Designing a minibinder against a DUF4325 protein

The surface that this binder covers, on a DUF4325 domain-containing protein from Actinomycetes, is made of two loops and the helices beside them. One loop presents a phenylalanine and a stretch of accessible backbone, with small polar and charged side chains nearby.

Target sequence: MMGRHHLYRVSEHGSFLATRSTAKLARESLEHEASTAPHDAEIIIDFTGVDAMTISFADEFLGKFYVAVATGDVAVSAVLLRGLNEETLETMQICLDRRELMAATVDGDEIHLIAAPEHLDETYRHAVALRRFRAGELSERLGVTLQNVNNRLKRLVSSGTLKREKSIPSNRGGKEFVYTIPGSWCEGTT

Starting binder, 64 residues: MKFDFEGMTEEDFEDLLEQMRKRYKKTGNEAEIYRALLRAKANNGLTDEEADEFYEEFFRRYIR

Here is the predicted structure of the unmutated complex.
């Protein structure tokens, strides 16, 4: 089953990106396209063809975008980075680290976090192995309390790195969320 | 130096210098830096004068 996605091609702004003024235009363009995409679409920010960008560009373009995602000012189902090279990856990590943000990136059929604290990075690796799971399954896998894992999952969901589906009845009574790793549409592709 | 770029803040200028420095350290190739600067100029609205001033400052700090 293929998920829905909306591709944003960063290279349409150029191959060597600098300055906050240029970045602000790019961010406004991205925010506009995110607002017009279907609400359940995953947003793919594709750096293919971008050779380099400066830290000031990255911060104004995506540092501020990811803040808006985390605060709920931009409503997205998930956000994935794709096509980062060594230089653009390094720049993104610095930008996100400075703001204490994290992001999901895809490389072929692999998905992982960049700029995440170690415990969230570990949590995400286990979540990727499960792909679709309830908090209890992840709690058992990590050997941490359900309350602790629920706090981790809230951070992952708010950052746009993990999807949370409608709650379902639990075997223990009450309701339980199901979580899914974004990017299922790229499974079985190169 | 007194900063006088219209399309670029001082932060932007220093970040571009740093990006070019990292590339030069990796490649050792001045011609590649010049070509990268031309792309940055075109992509980010720098004037010819601004690009020339940038290039001279890059050379002053990191090459000459």
């Amino acid at each position: 089953m293929m998920g829905r996605h909306h591709l944003y091609r960063v290279s349409e702004h150029g191959s060597f990106l600098a300055t906050r003024s240029t970045a602000k235009l790019a961010r406004e363009s991205l925010e506009h396209e995110a607002s017009t995409a279907p609400h359940d679409a995953e947003i793919i920010i594709d750096f293919t063809g971008v050779d380099a960008m400066t830290i000031s560009f990255a911060d104004e373009f995506l540092g501020k975008f990811y803040v808006a995602v985390a605060t709920g000012d931009v409503a997205v189902s998930a956000v994935l980075l794709r096509g980062l090279n060594e230089e653009t990856l390094e720049t993104m990590q610095i930008c996100l680290d400075r703001r204490e943000l994290m992001a999901a990136t895809v490389d072929g059929d692999e998905i992982h976090l960049i700029a995440a604290p170690e415990h969230l990075d570990e949590t995400y690796r286990h979540a990727v192995a499960l792909r679709r799971f309830r908090a209890g399954e992840l709690s058992e896998r990590l050997g941490v309390t359900l309350q602790n894992v629920n706090n981790r999952l809230k951070r992952l969901v708010s950052s746009g790195t993990l999807k949370r589906e409608k709650s379902i009845p639990s075997n223990r009574g009450g309701k339980e969320f199901v979580y899914t790793i974004p990017g299922s549409w790229c499974e079985g592709t190169t | 130096m007194k900063f006088d770029f219209e399309g670029m803040t001082e932060e932007d200028f220093e970040d571009l210098l740093e990006q070019m420095r990292k590339r030069y350290k990796k490649t050792g190739n001045e011609a590649e830096i010049y070509r990268a600067l031309l792309r940055a100029k075109a992509n980010n609205g720098l004037t010819d004068e601004e690009a020339d001033e940038f290039y001279e400052e890059f050379f002053r700090r990191y090459i000459r």

The binder's first helix lies across target R20, T54 and S56 and reaches toward E87 and E90, while its second helix follows the target loop from G14 to T19. Both helices touch target F16. All structures and binding effects here are computed rather than measured, so they may be mistaken.

1. What does A40Y do in the binder's second helix? Prediction: It is expected to impair binding greatly. Binder A40 rests against target F16, and with tyrosine there the complex cannot be modelled reliably. A space that suits a methyl group probably has no room for a ring.

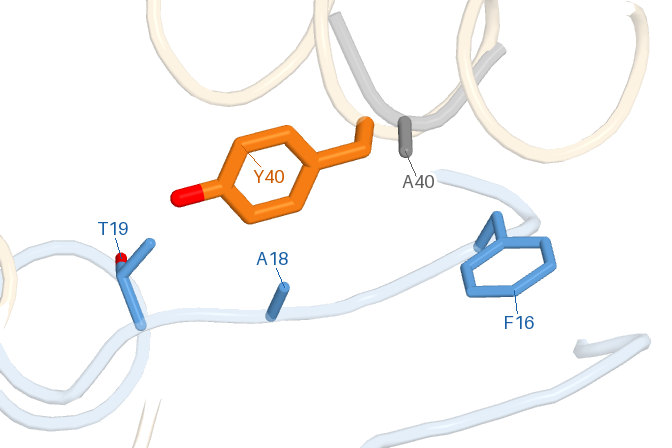
A40Y on the earlier pose, with the old side chain in gray, the new one in orange and target F16, A18 and T19 in blue. The close-ups each come from a single predicted structure, whose polar contacts are dashed; the description keeps to bonds found in a majority of the models.

2. How does D12Q fare in the first helix? Prediction: This candidate is a far poorer predicted binder. Binder D12 touches target T19 and hydrogen-bonds to S56 and the backbone of R20. Glutamine yields no dependable pose, perhaps because a longer, neutral side chain cannot reproduce the carboxylate's bonding geometry.

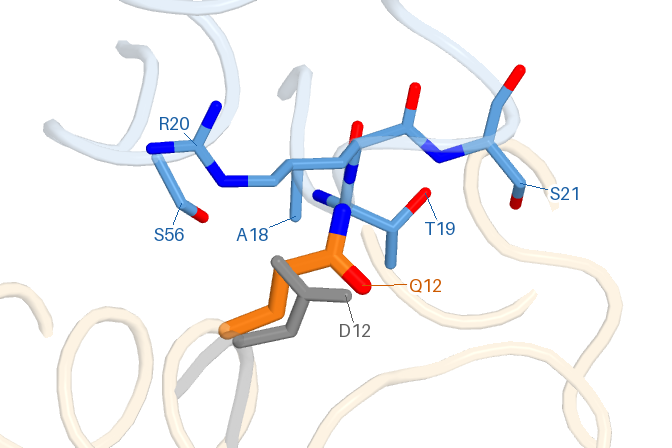
D12Q on the earlier pose, beside target T19, R20 and S56.

3. What follows from N44Y in the second helix? Prediction: Binding is modelled as much weaker. Binder N44 hydrogen-bonds to target T22 and the backbone of F16 and A18, a role suited to a compact amide that both donates and accepts. Tyrosine probably cannot fit there, and the binder's placement becomes uncertain.

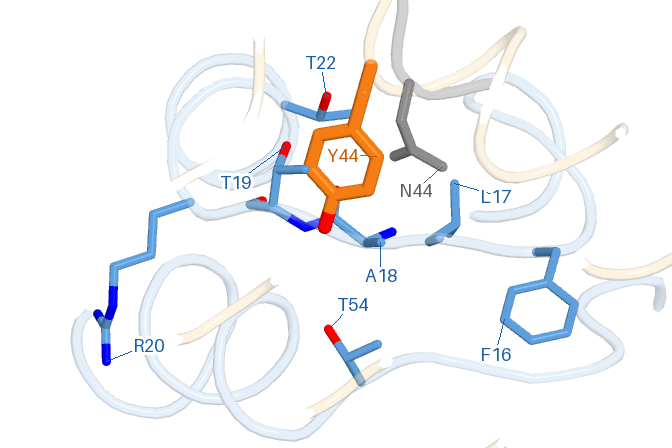
N44Y overlaid on the earlier pose, among target F16, L17, A18 and T22.

4. What about G7H, in the loop before the first helix? Prediction: The edit is expected to improve binding greatly. Like glycine, histidine only grazes target T19 and S21, although binder E11 gains packing against target R20. The direct contacts do not explain so large an effect. G7H is carried forward in the best design so far.

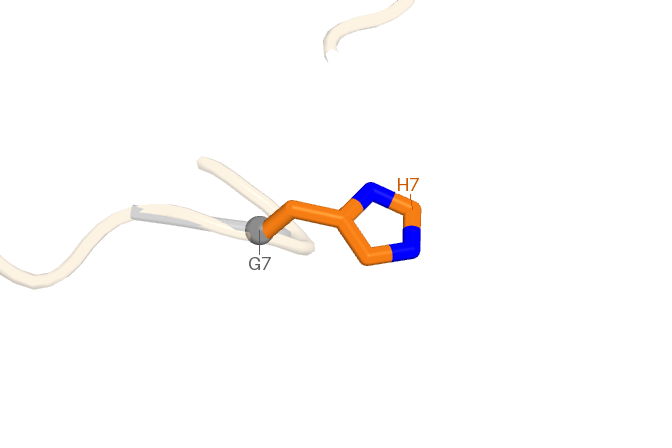
G7H, with no target residue near enough to be drawn.

5. Does E53Q, in the third helix, change anything? Prediction: Computed binding stays about the same. Neither glutamate nor glutamine keeps a contact with the target, so this charge seems to matter little. The edit is not kept.

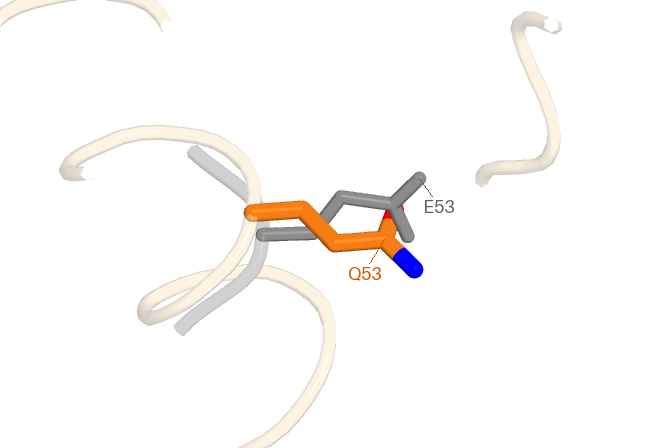
E53Q, with no target residue within drawing range.

6. How does Q19W play out in the first helix? Prediction: It is expected to be neutral. Binder Q19 touches target F16 and hydrogen-bonds to E87, and tryptophan trades that bond for packing against target A52. Other gains and losses may cancel: binder R39 adds a hydrogen bond to target S15, for example, while binder R23 loses its salt bridge to target D51. Glutamine stays.

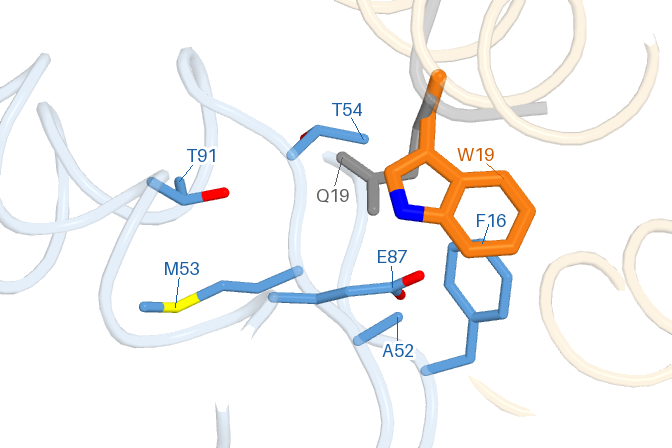
Q19W with target F16, A52 and E87.

7. What happens with M8Q, in the binder's early loop? Prediction: The candidate is expected to bind far more weakly. Binder M8 only brushes target T19, yet glutamine leaves no reliable pose. So light a contact does not account for this, though the hydrophobic methionine may help support the binder's own fold.

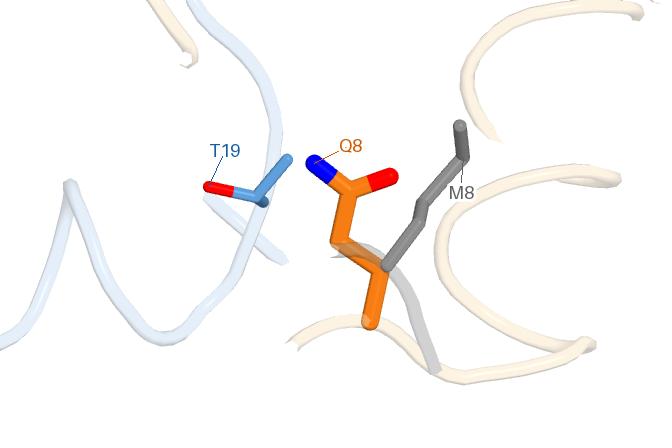
M8Q next to target T19.

8. Where does R39K, in the second helix, leave the design? Prediction: Modelled binding is essentially unchanged. Lysine keeps arginine's salt bridge to target D51 but not its packing against target F16. Binder R23 also loses its bridge to D51, while binder M8 settles against target T19. Either positive side chain seems acceptable, and the edit is set aside.

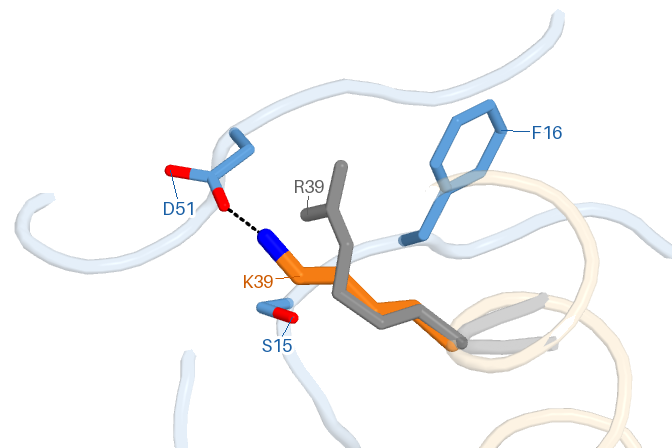
R39K near target S15, F16 and D51.

9. What do A36I+N43T do together in the second helix? Prediction: They make a much poorer predicted binder. Isoleucine still touches target F16, but threonine loses the hydrogen bonds from binder N43 to the backbone of target S15 and F16. Binder M20, R39 and A40 also lose their packing against F16. Crowding, lost bonds or both could be responsible.

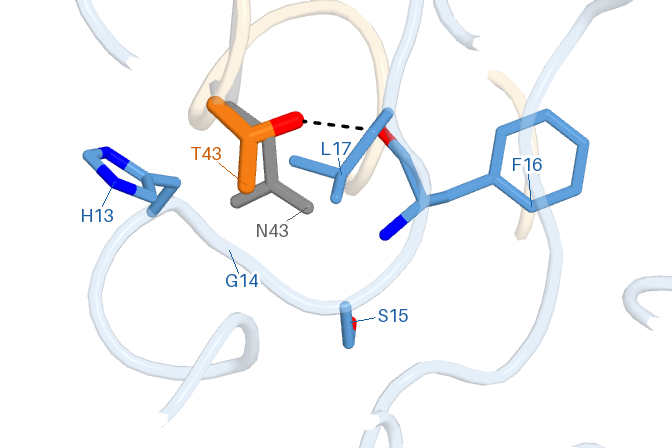
N43T alongside target G14, S15 and F16.

10. And D15T+L16F, in the first helix? Prediction: The pair is expected to be strongly deleterious. Binder D15 hydrogen-bonds to the backbone and side chain of target S56, while binder L16 nestles against target F16 and T54. No trustworthy pose emerges after the edits. The missing carboxylate and the added ring are both plausible causes, and this candidate cannot separate them.

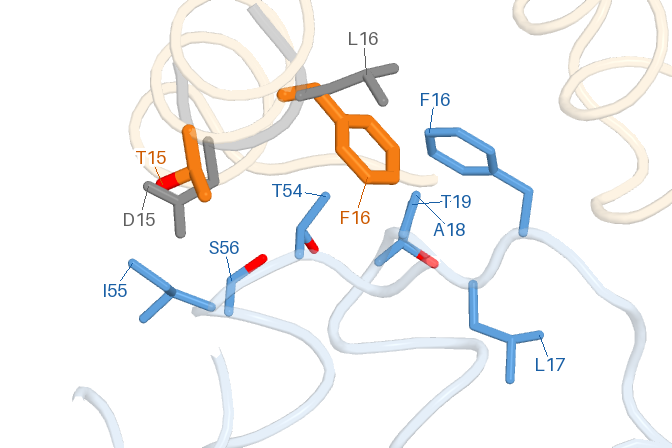
D15T+L16F on the earlier pose, with target F16, T54 and S56.

11. What is the effect of D15L? Prediction: Computed binding is greatly impaired. Leucine cannot make aspartate's hydrogen bonds to target S56 and instead meets target I55, T91 and I94 in a shifted pose. Binder E11 exchanges its salt bridge with target R20 for one with R98. The new hydrophobic contacts apparently do not replace the polar anchor.

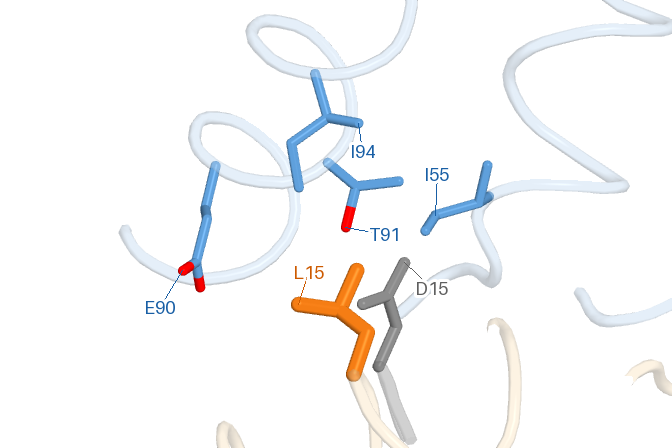
D15L with target I55, T91 and I94, the old binder laid onto the new pose.

12. How does the design respond to N44F? Prediction: It is expected to bind much more weakly. Phenylalanine's ring cannot make the hydrogen bonds from binder N44 to target T22 and the loop backbone, and no convincing pose is found. Together with tyrosine, it suggests that this site excludes large aromatic groups.

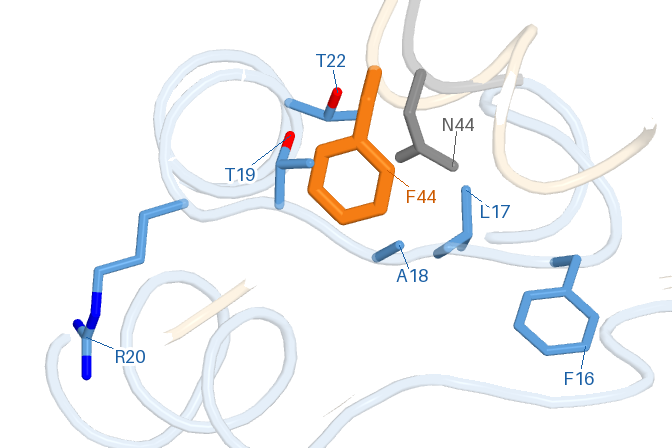
N44F placed on the earlier pose, near target F16, A18 and T22.

13. What comes of N43L? Prediction: The edit is modelled as highly deleterious. Binder N43 lies against target G14 and bonds to the backbone of S15 and F16. Leucine is similar in size but gives no settled pose, which points to a need for polar atoms here.

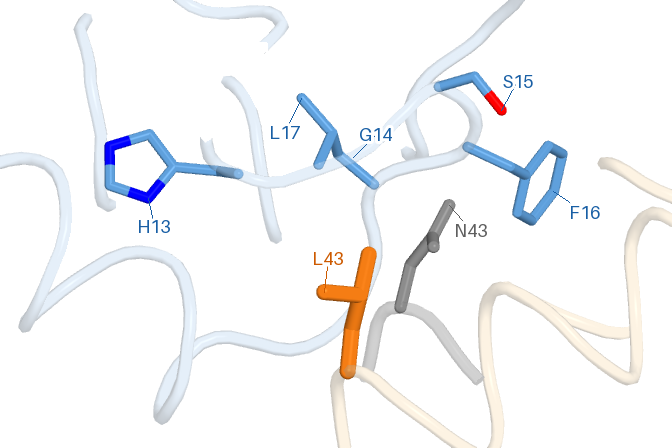
N43L beside the target stretch from H13 to L17.

14. What if the edit is N43D? Prediction: This candidate is expected to bind more tightly. Aspartate preserves the contact with target G14 and the backbone bonds to S15 and F16, and adds another hydrogen bond to S15. A charged acceptor with asparagine's shape may suit the loop's donors better. N43D joins G7H in the best design so far.

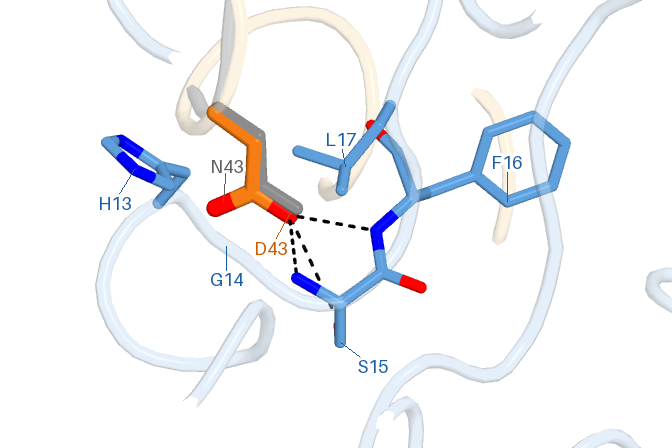
N43D with target G14, S15 and F16.

15. How do D12E+Q19E fare in the first helix? Prediction: The result is a poorer predicted binder. Binder E12 keeps the backbone bond to target R20 but loses the bond to S56. Binder E19 gains packing and a hydrogen bond to target T91, but puts negative charge beside target E87, glutamine's former partner. Either edit could carry the cost.

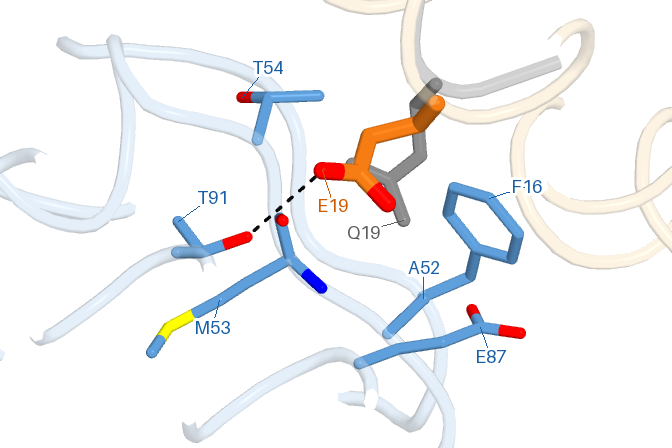
Q19E among target F16, T54, E87 and T91.

16. What of Q19I+R39I, which spans both contacting helices? Prediction: The pair is expected to be beneficial. Binder I19 gives up the hydrogen bond to target E87 and lies against F16 and T54. Binder I39 loses the salt bridge to target D51 and only skims S15 and F16. Hydrophobic packing may outweigh the lost polar contacts, but neither edit can be credited alone. Both are carried forward.

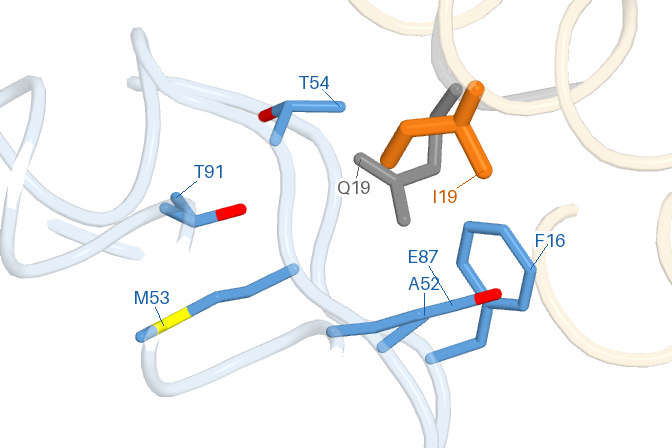
Q19I near target F16, T54 and E87.

17. What does D12E do by itself? Prediction: It impairs computed binding. Binder position 12 again loses its hydrogen bond to target S56, and binder N44 again loses its bond to target T22. Since the charge is unchanged, the extra methylene is the likely problem.

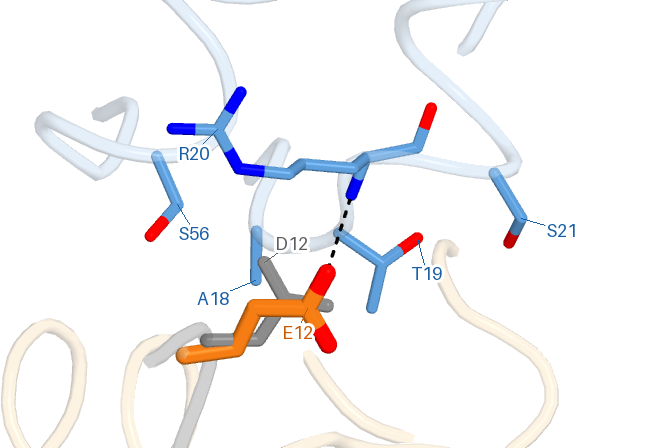
D12E beside target T19, R20 and S56.

18. How does the binder take R23L+D43Q? Prediction: It is expected to bind far more weakly. Leucine, in the first helix, loses arginine's salt bridges to target D51 and E87, although binder K22 picks up E87. Glutamine retains the backbone bonds to target S15 and F16 and adds a bond to S15. The lost bridges are a plausible cause, but the changed length and charge at binder position 43 may also matter.

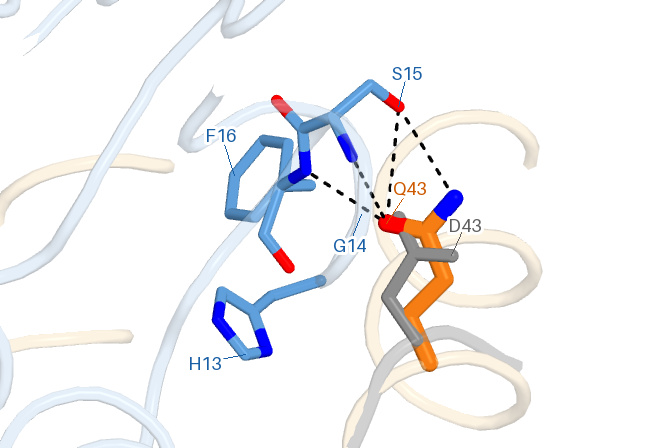
D43Q with target H13, G14, S15 and F16.

The best design overall carries G7H+Q19I+R39I+N43D. It is a far better predicted binder than the start, and its interface is modelled with confidence.

Final sequence: MKFDFEHMTEEDFEDLLEIMRKRYKKTGNEAEIYRALLIAKADNGLTDEEADEFYEEFFRRYIR

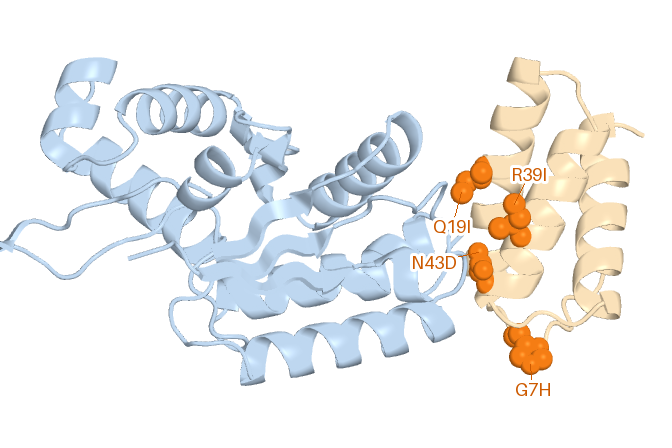
The final complex, with the target in pale blue, the binder in pale orange and the side chains of G7H+Q19I+R39I+N43D as orange spheres.

What, then, does this target want from a binder? The predictions favor short polar side chains that meet its backbone: binder D12 at target R20, binder D15 at target S56, and binder D43 and N44 along the target loop from S15 to T19. Around target F16 they favor a hydrophobic surface made of binder L16, I19, M20, A36 and A40, with I19 supported only in combination with I39. At the edges, binder E11 pairs with target R20, and binder K22 and R23 face the target's acidic residues. Binder H7 and M8 are also favored, for reasons the contacts leave unclear.

The predictions argue against aromatic bulk at binder positions 40 and 44, leucine at 15 or 43, and a longer side chain at 12, even one of the same charge.